The target is sarcosine oxidase subunit gamma from Gammaproteobacteria, possibly a single domain of it.

Target sequence: MPFKTHLNLRGDPKDPKFLSCASSLLGVDLPLAPNGVVESSGWQVCWLGPDEWLLIGLGDQDVSVEFRNQFSQFHSAVVDLSGGQTIIRAGGHAWRDVLASACPLDLHPSVFKPRQCAQTVFAHTNVLLISVSDEDNDEVKALDIVVRRSFADHVGRWLIDAAAECGFEFELPIG

Starting minibinder sequence: MKKIVTFPPPDSDDPDKSLRIEFDKDFLIKMLAKELDDDDDDRRDARREYRDAKNNFDDLAELLKKLVRKKRERRRRR

This is the structural model for those sequences.
Amino acid sequence: MPFKTHLNLRGDPKDPKFLSCASSLLGVDLPLAPNGVVESSGWQVCWLGPDEWLLIGLGDQDVSVEFRNQFSQFHSAVVDLSGGQTIIRAGGHAWRDVLASACPLDLHPSVFKPRQCAQTVFAHTNVLLISVSDEDNDEVKALDIVVRRSFADHVGRWLIDAAAECGFEFELPIG
Amino acid sequence: MKKIVTFPPPDSDDPDKSLRIEFDKDFLIKMLAKELDDDDDDRRDARREYRDAKNNFDDLAELLKKLVRKKRERRRRR
């Protein structure tokens, strides 16, 4: 499983130089619409607020020093969360029905759509939910649950307990 | 590369009904050790087994099967 970089970025969405710097580094413009998610070949970028984003990178190297250097000329902040966050992906045939009891967010396809995220409570824990869809269609097939590592054990237990009545599959990383 | 371990429902008429879960590797190690260990001997055994199984899919799958059986047994005792 490739290492994923998690960076929290804050900055002025009205500063065109800040936005241009972000676009150059990420290969995609920062989403400015609430709860928007955009992707490039190397990054998934989630809107967390008017001046805040989560940057999830697929690189196998720590780039946080480079990002801090590039953004140092702006009224901004870059915080490396890679050691403090983890992602749990939950999908499969029954994922909406099983997960509906864990969070107040309506997971119905007409409400929770592709390329969206939501800060919410999942299993009594604050998380960021990110919709997962196939490149070839606009159907959300799974949910990425971004959670602090200190609370991830609780979320993982909840998922296993909830799935015990309907069966479940694990995808195991190799390496 | 990833491998899938499947657990059907306890009273399954539909073995394709499932929730698919993927964990970060280091988190999975920590969770398995903690969940299997209701006493010190179980914890020590689980950590040893997982450390030895770190790069062996079949051993990891057996630890997950052990966890699922334990949780299903608890539910039946209610």

Every structure and every effect on binding described here is a computed prediction, not a measurement.

The starting binder has no reliable placement on the target, so its loop residues Lys2 and Pro9 have no known partners. What is the verdict on Lys2 to Phe with Pro9 to Tyr?

Prediction: Detrimental. The binder remains unplaced, leaving no contacts to explain the decline.

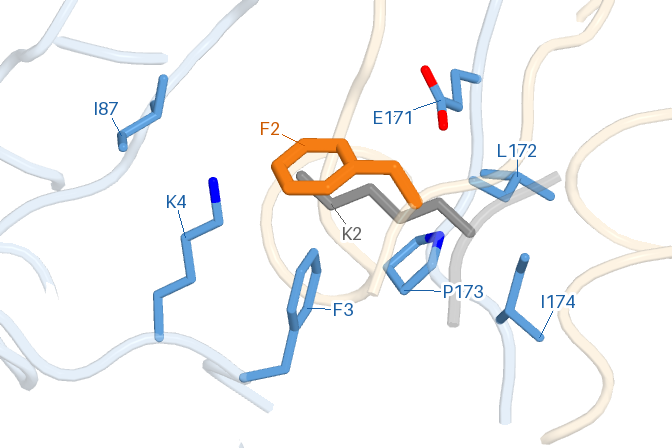
Lys2 to Phe near target Glu171 and Leu172, with the old binder overlaid on the new pose (old side chain gray, new orange, target residues blue). Dashes in these pictures mark polar contacts in a single prediction; only those that persist from model to model count as bonds in the text.

Binder Leu60 and Arg72, in helix 3, also lack defined partners. Would Leu60 to Val with Arg72 to Met improve on the starting design?

Prediction: No, roughly equal. Val60 grazes target Leu172 and Met72 grazes target Ala164, probably too lightly to matter.

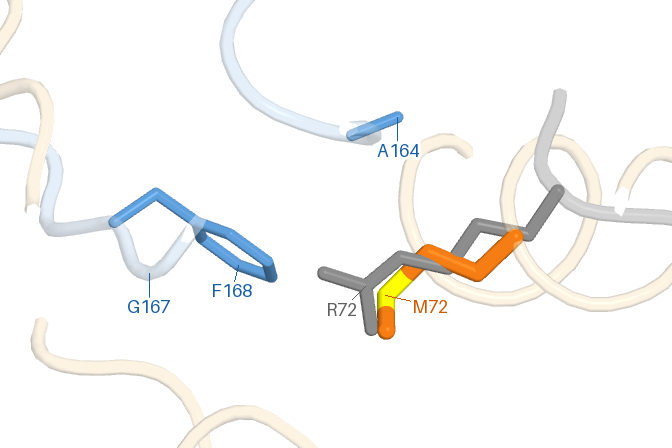
Arg72 to Met, with target Ala164, Gly167 and Phe168.

In the same unplaced helix, what do Leu60 to Ile and Leu67 to Phe do to affinity?

Prediction: They leave it about the same. Neither hydrophobic swap gives the binder a dependable position.

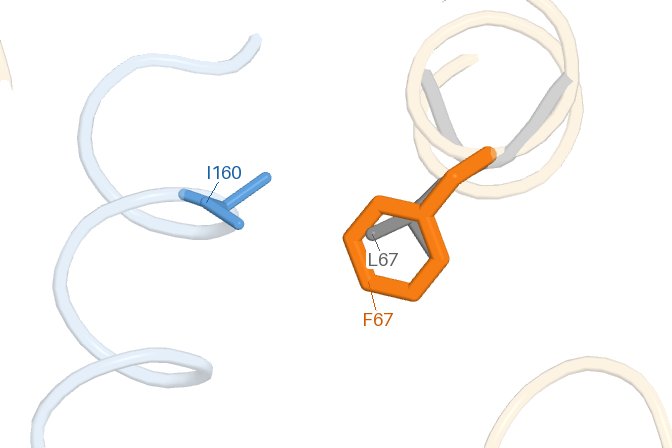
Leu67 to Phe, with target Ile160.

Binder Val5 in strand 1, and Ser18 and Arg20 in strand 2, have no established contacts. Would a mutant with Val5 to Ile, Ser18 to His and Arg20 to Met outcompete the starting design?

Prediction: Plausibly not; they look evenly matched. The docking stays uncertain.

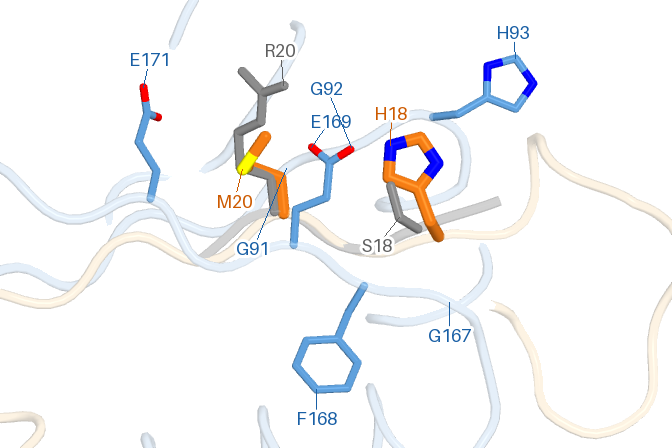
Ser18 to His and Arg20 to Met, with target Gly91, His93 and Glu169.

Were the binder to carry Ile4 to Glu in strand 1 and Phe57 to Lys in helix 3, both sites without known partners, how would it fare?

Prediction: Likely on par with the start. The new charges bring no trustworthy interface.

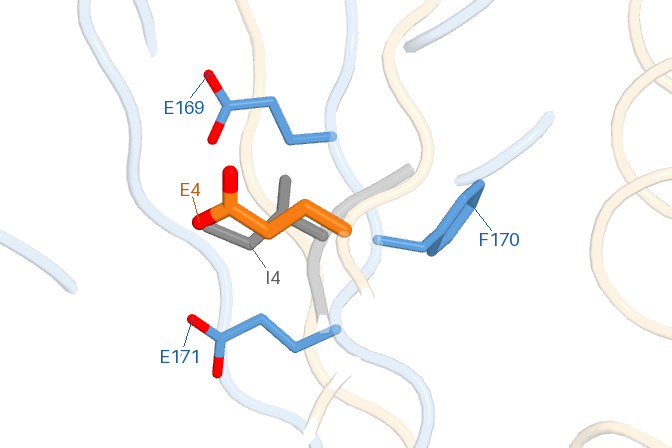
Ile4 to Glu, with target Glu169, Phe170 and Glu171.

What is the verdict on Arg20 to Asn in strand 2 with Leu64 to Val in helix 3, again without earlier contacts to go on?

Prediction: Neutral. With the binder still unplaced, this says little about what either position needs.

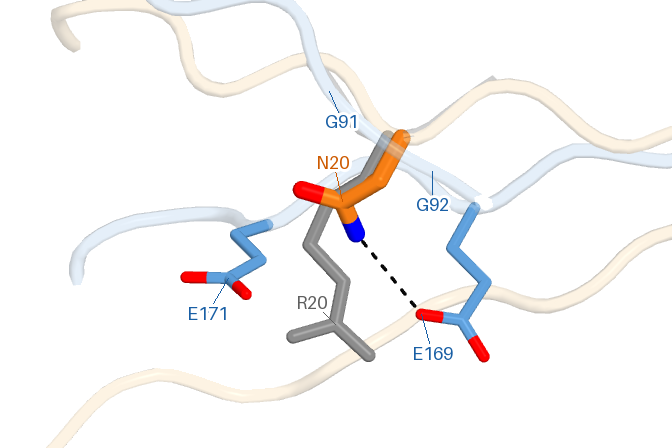
Arg20 to Asn, with target Gly91, Glu169 and Glu171.

Binder Ser18 in strand 2 and Met31 in helix 1 have no settled partners. Is Ser18 to Val with Met31 to Leu an improvement?

Prediction: Yes, and both mutations are carried forward. The binder now docks. Val18 forms backbone hydrogen bonds with target His93 and Ala94 and rests against Gly167, Phe168 and Glu169, while Leu31 meets the target helix at Gly156 and Ile160. Valine favors strands and leucine favors helices, so either or both may steady the binding shape.

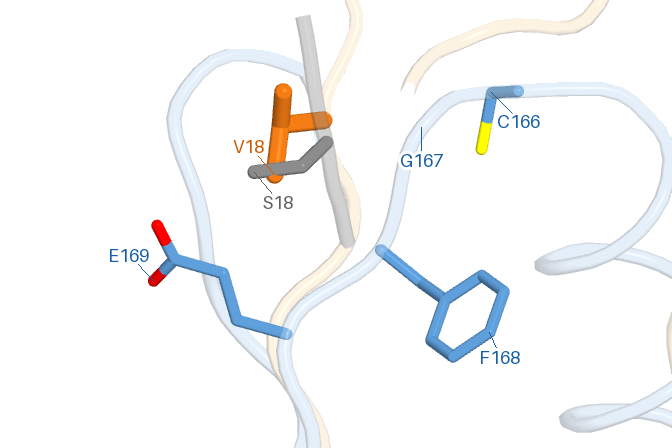
Ser18 to Val, with target Cys166 through Glu169.

Binder Val5 pairs its backbone with target Phe170 and touches Leu172. Binder Glu22 pairs with target Arg89, close to the like-charged Glu171. Binder Arg72 hydrogen-bonds to the backbone of target Ala164 and Cys166. What do Val5 to Trp, Glu22 to Met and Arg72 to Trp do to affinity?

Prediction: They reduce it. Strand pairing survives and Trp5 adds side-chain contact with target Phe170, but Trp72 merely leans on target Ala164. Losing the arginine's hydrogen bonds may outweigh any relief of repulsion at position 22.

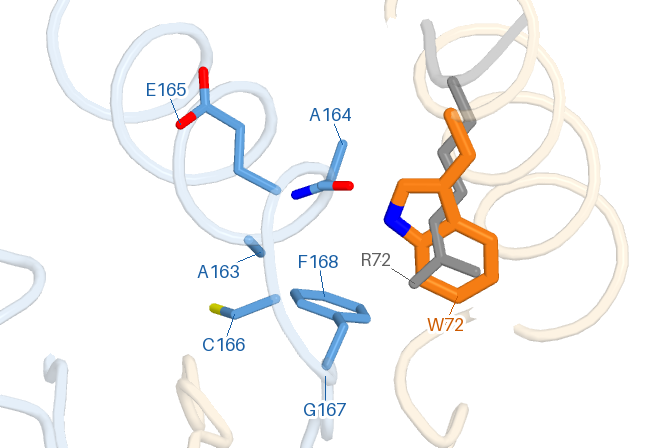
Arg72 to Trp, with target Ala164, Cys166 and Phe168.

Binder Phe7 pairs with and lies against target Phe168, binder Asp24 forms a salt bridge with target Arg149, and binder Lys25 reaches target Pro173 and Gly175. Would Phe7 to Leu, Asp24 to Glu and Lys25 to Leu outcompete the best design so far?

Prediction: Yes, plausibly, and this mutant takes over. Leu7 retains only the backbone pairing, and Leu25 just brushes target Met1. Glu24 keeps the salt bridge and adds a hydrogen bond to target Thr86. Its longer reach may help, though its share cannot be separated.

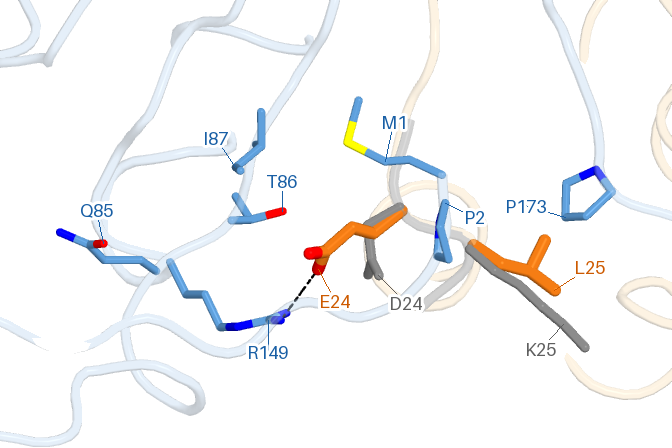
Asp24 to Glu and Lys25 to Leu, with target Met1, Thr86, Arg149 and Pro173.

Binder Lys2 makes a salt bridge with target Glu171. Binder Ile21, in strand 2, sits among target Leu159, Phe168 and Phe170. With Lys2 to Pro and Ile21 to Leu, how would the binder fare?

Prediction: Likely better, so both are kept. Pro2 touches target Glu171 without the salt bridge. Leu21 preserves strand pairing and trades target Phe168 for Ala90. Leucine's shape may suit this hydrophobic hollow, or proline may stiffen the binder's tip.

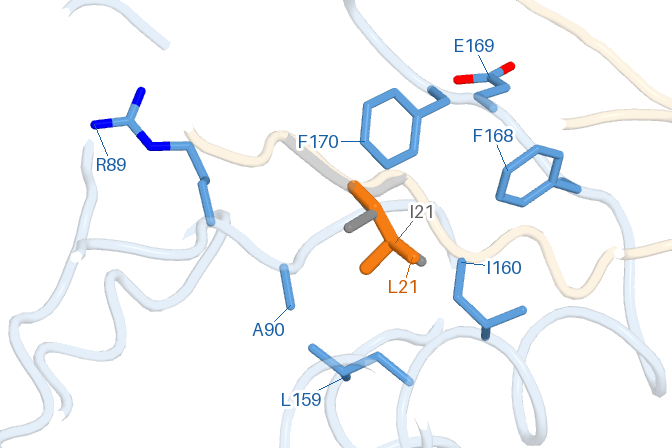
Ile21 to Leu, with target Ala90, Leu159, Phe168 and Phe170.

Binder Leu19, in strand 2, nestles against target Val98, Ala162 and Ala163, and binder Glu35, in helix 1, forms a salt bridge with target Arg157. What is the verdict on Leu19 to Val with Glu35 to Tyr?

Prediction: Detrimental. Val19 exchanges target Ala162 for Cys166. Tyr35 touches target Arg157 and Ile160 and hydrogen-bonds to Asp161, but gives up the salt bridge. That loss, or poorer filling by the shorter valine, could be responsible.

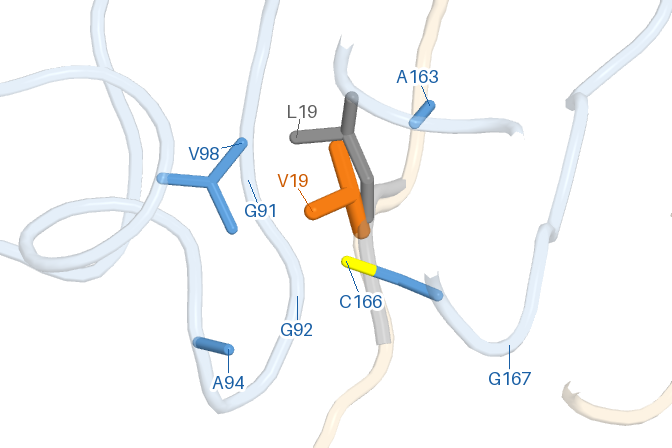
Leu19 to Val, with target Val98, Ala163 and Cys166.

Binder Thr6 skims target Phe168 and Glu169, binder Glu24 engages target Thr86 and Arg149, and binder Arg72 bonds to the target backbone at Ala164 and Cys166. Would Thr6 to Phe, Glu24 to Ile and Arg72 to Ala be an improvement?

Prediction: No, a large step backward. The binder can no longer be placed reliably. Neither Ile24 nor Ala72 can supply side-chain hydrogen bonds, so removing these polar anchors together is a plausible cause, though Phe6 may contribute.

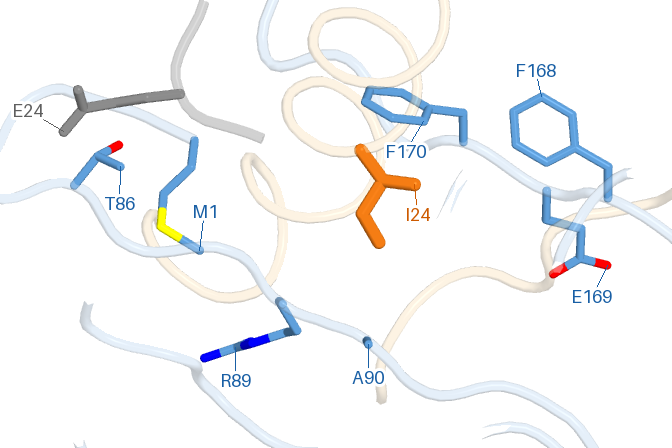
Glu24 to Ile, overlaid on the earlier design's pose, with target Met1, Thr86 and Arg89.

Binder Asp16, in a loop, touches target His93. Binder Phe23, just past strand 2, contacts target Ile88, Gly156, Ile160 and Phe170. Binder Lys71, in helix 3, touches target Ile160 and forms a salt bridge with Asp161. What do Asp16 to Lys, Phe23 to Tyr and Lys71 to Arg do to affinity?

Prediction: They raise it, and all three stay. Lys16 makes a backbone hydrogen bond to target His93. Tyr23 loses target Ile160 and Phe170 but hydrogen-bonds to the backbone of Gly156. Arg71 keeps the salt bridge and also lies against target Arg157, despite their like charges. The added hydrogen bonds may account for the gain.

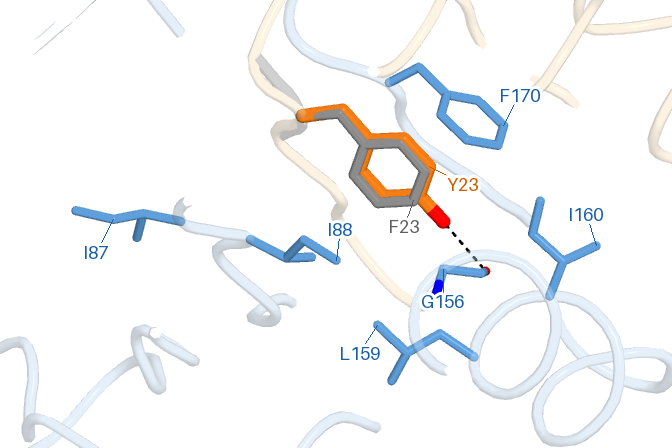
Phe23 to Tyr, with target Ile88, Gly156, Ile160 and Phe170.

Binder Lys34, in helix 1, forms a salt bridge with target Asp153 near the like-charged Arg157. Binder Arg75, in helix 3, bonds to the backbone of target Asp161. Would Lys34 to Arg with Arg75 to Lys outcompete the best design so far?

Prediction: Plausibly not; they look evenly matched, and neither is adopted. The salt bridge and hydrogen bond both persist, probably because each swap preserves a long, positive side chain.

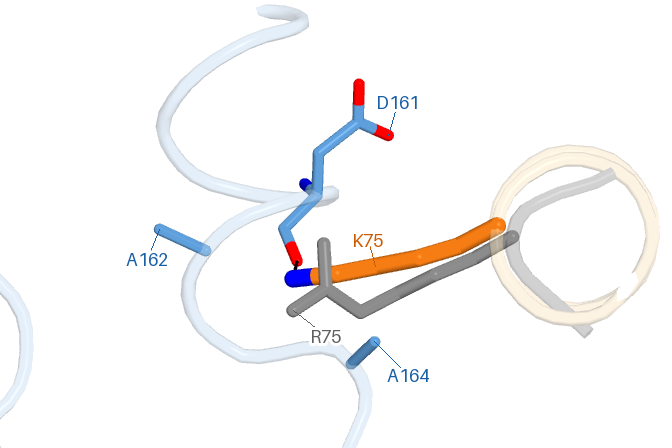
Arg75 to Lys, with target Asp161, Ala162 and Ala164.

Binder Lys17 touches target Cys166, binder Arg20 forms salt bridges with target Glu169 and Glu171, and binder Tyr23 hydrogen-bonds to target Gly156. Were the binder to carry Lys17 to Arg, Arg20 to Ser and Tyr23 to Phe, how would it fare?

Prediction: Likely worse. Arg17 adds contact with target Ala94 and Phe23 regains target Phe170, but the salt bridges and the tyrosine's hydrogen bond disappear. The extra packing seems not to repay those polar losses.

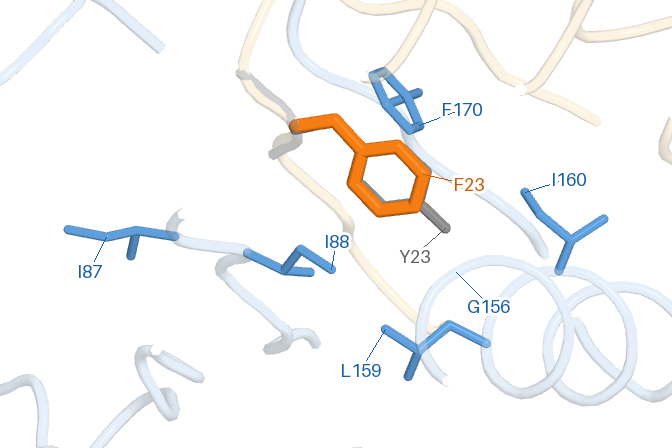
Tyr23 to Phe, with target Ile88, Gly156 and Phe170.

Binder Glu22 lies between target Arg89 and Glu171, and binder Lys34 pairs with target Asp153. What is the verdict on Glu22 to Gln with Lys34 to Arg?

Prediction: Strongly detrimental. The docking becomes uncertain. Arg34 was tolerated earlier alongside Lys75, which points toward Gln22 or the combination, but the earlier contacts do not explain so large a fall.

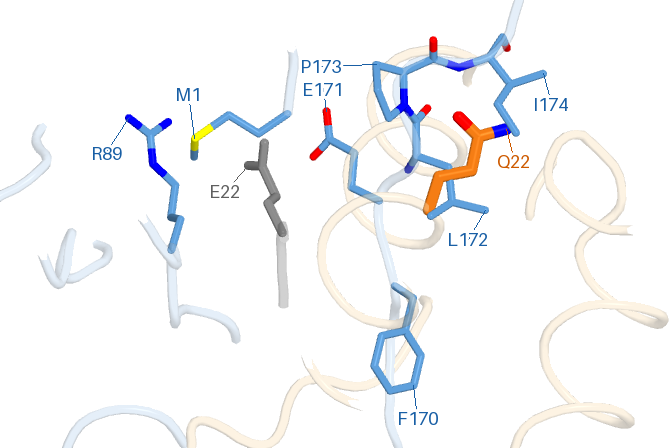
Glu22 to Gln, overlaid on the earlier design's pose, with target Arg89 and Glu171.

Binder Val5 and Phe57 both rest on target Leu172, and binder Glu24 pairs with target Arg149. Is Val5 to Met, Glu24 to Asn and Phe57 to Leu an improvement?

Prediction: No, a step backward. Met5 shifts to target Phe170, and Leu57 only grazes target Leu172 and Pro173. Asn24 bonds to the backbone of target Met1 in place of the salt bridge. Both the lost charge and the thinner cover over target Leu172 may hurt.

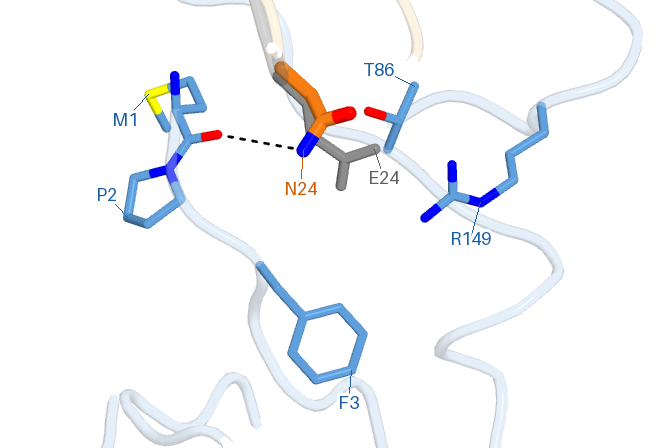
Glu24 to Asn, with target Met1, Thr86 and Arg149.

Binder Lys17 touches target Cys166 and pairs with Gly167, while binder Glu22 touches target Arg89 and Glu171. What do Lys17 to Arg and Glu22 to Gln do to affinity?

Prediction: They reduce it. Arg17 again reaches target Ala94, and Gln22 replaces repulsion from target Glu171 with a hydrogen bond, so these contacts do not explain the loss. Every mutant that neutralizes position 22 falls back, hinting that its charge is useful near target Arg89, though it is never changed alone.

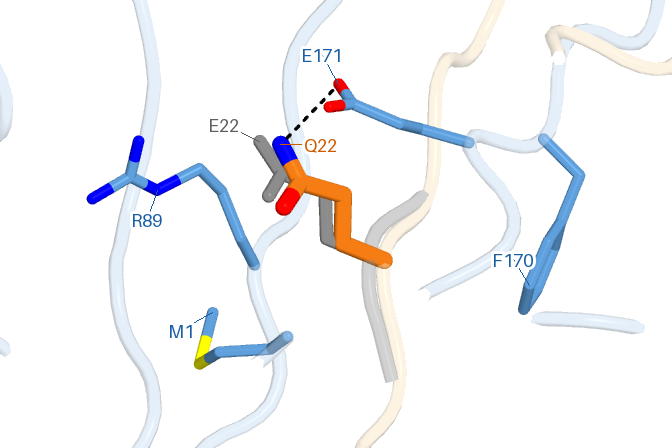
Glu22 to Gln, with target Arg89, Phe170 and Glu171.

The best design overall is the mutant that introduces Lys16, Tyr23 and Arg71, on top of Pro2, Leu7, Val18, Leu21, Glu24, Leu25 and Leu31. It is predicted to bind far better than the start, with a confidently modelled interface.

Final sequence: MPKIVTLPPPDSDDPKKVLRLEYELDFLIKLLAKELDDDDDDRRDARREYRDAKNNFDDLAELLKKLVRKRRERRRRR

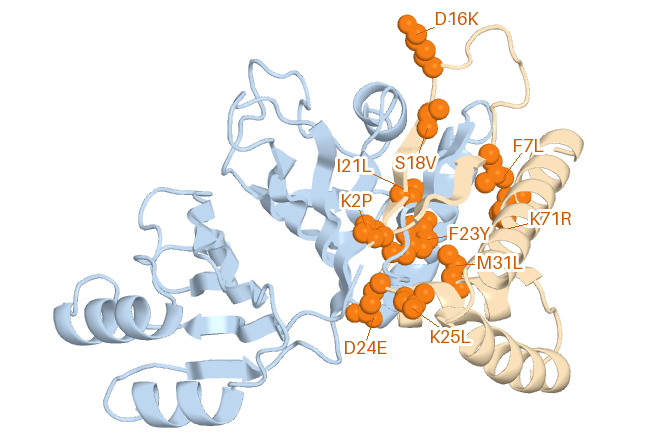
The final complex, with the target pale blue, the binder pale orange and side chains that differ from the start as orange spheres.

The predictions favor a binder that pairs its strands with the target's: binder residues 3 to 7 along target Phe168 to Leu172, and residues 17 to 22 along target Gly167 to Glu171 and Arg89 to Ala94. Hydrophobic side chains support this pairing. Binder Val18 lies against the target strand, Leu19 reaches target Trp95 and Val98, and Leu21 meets target Leu159, Phe168 and Phe170. Binder Val5, Phe57, Leu60 and Leu64 cover target Leu172.

Around this core, the favored designs match charges: binder Arg20 with target Glu169 and Glu171, Glu24 with target Arg149, Lys34 with target Asp153, Glu35 with target Arg157, and Arg71 with target Asp161. Binder Tyr23, Arg72 and Arg75 donate hydrogen bonds to the target backbone.

Once the binder is docked, the predictions argue against removing the charge at its positions 20, 22, 24, 35 or 72, or shrinking Leu19 or Phe57. Because mutations always come in groups, each of these preferences remains an inference.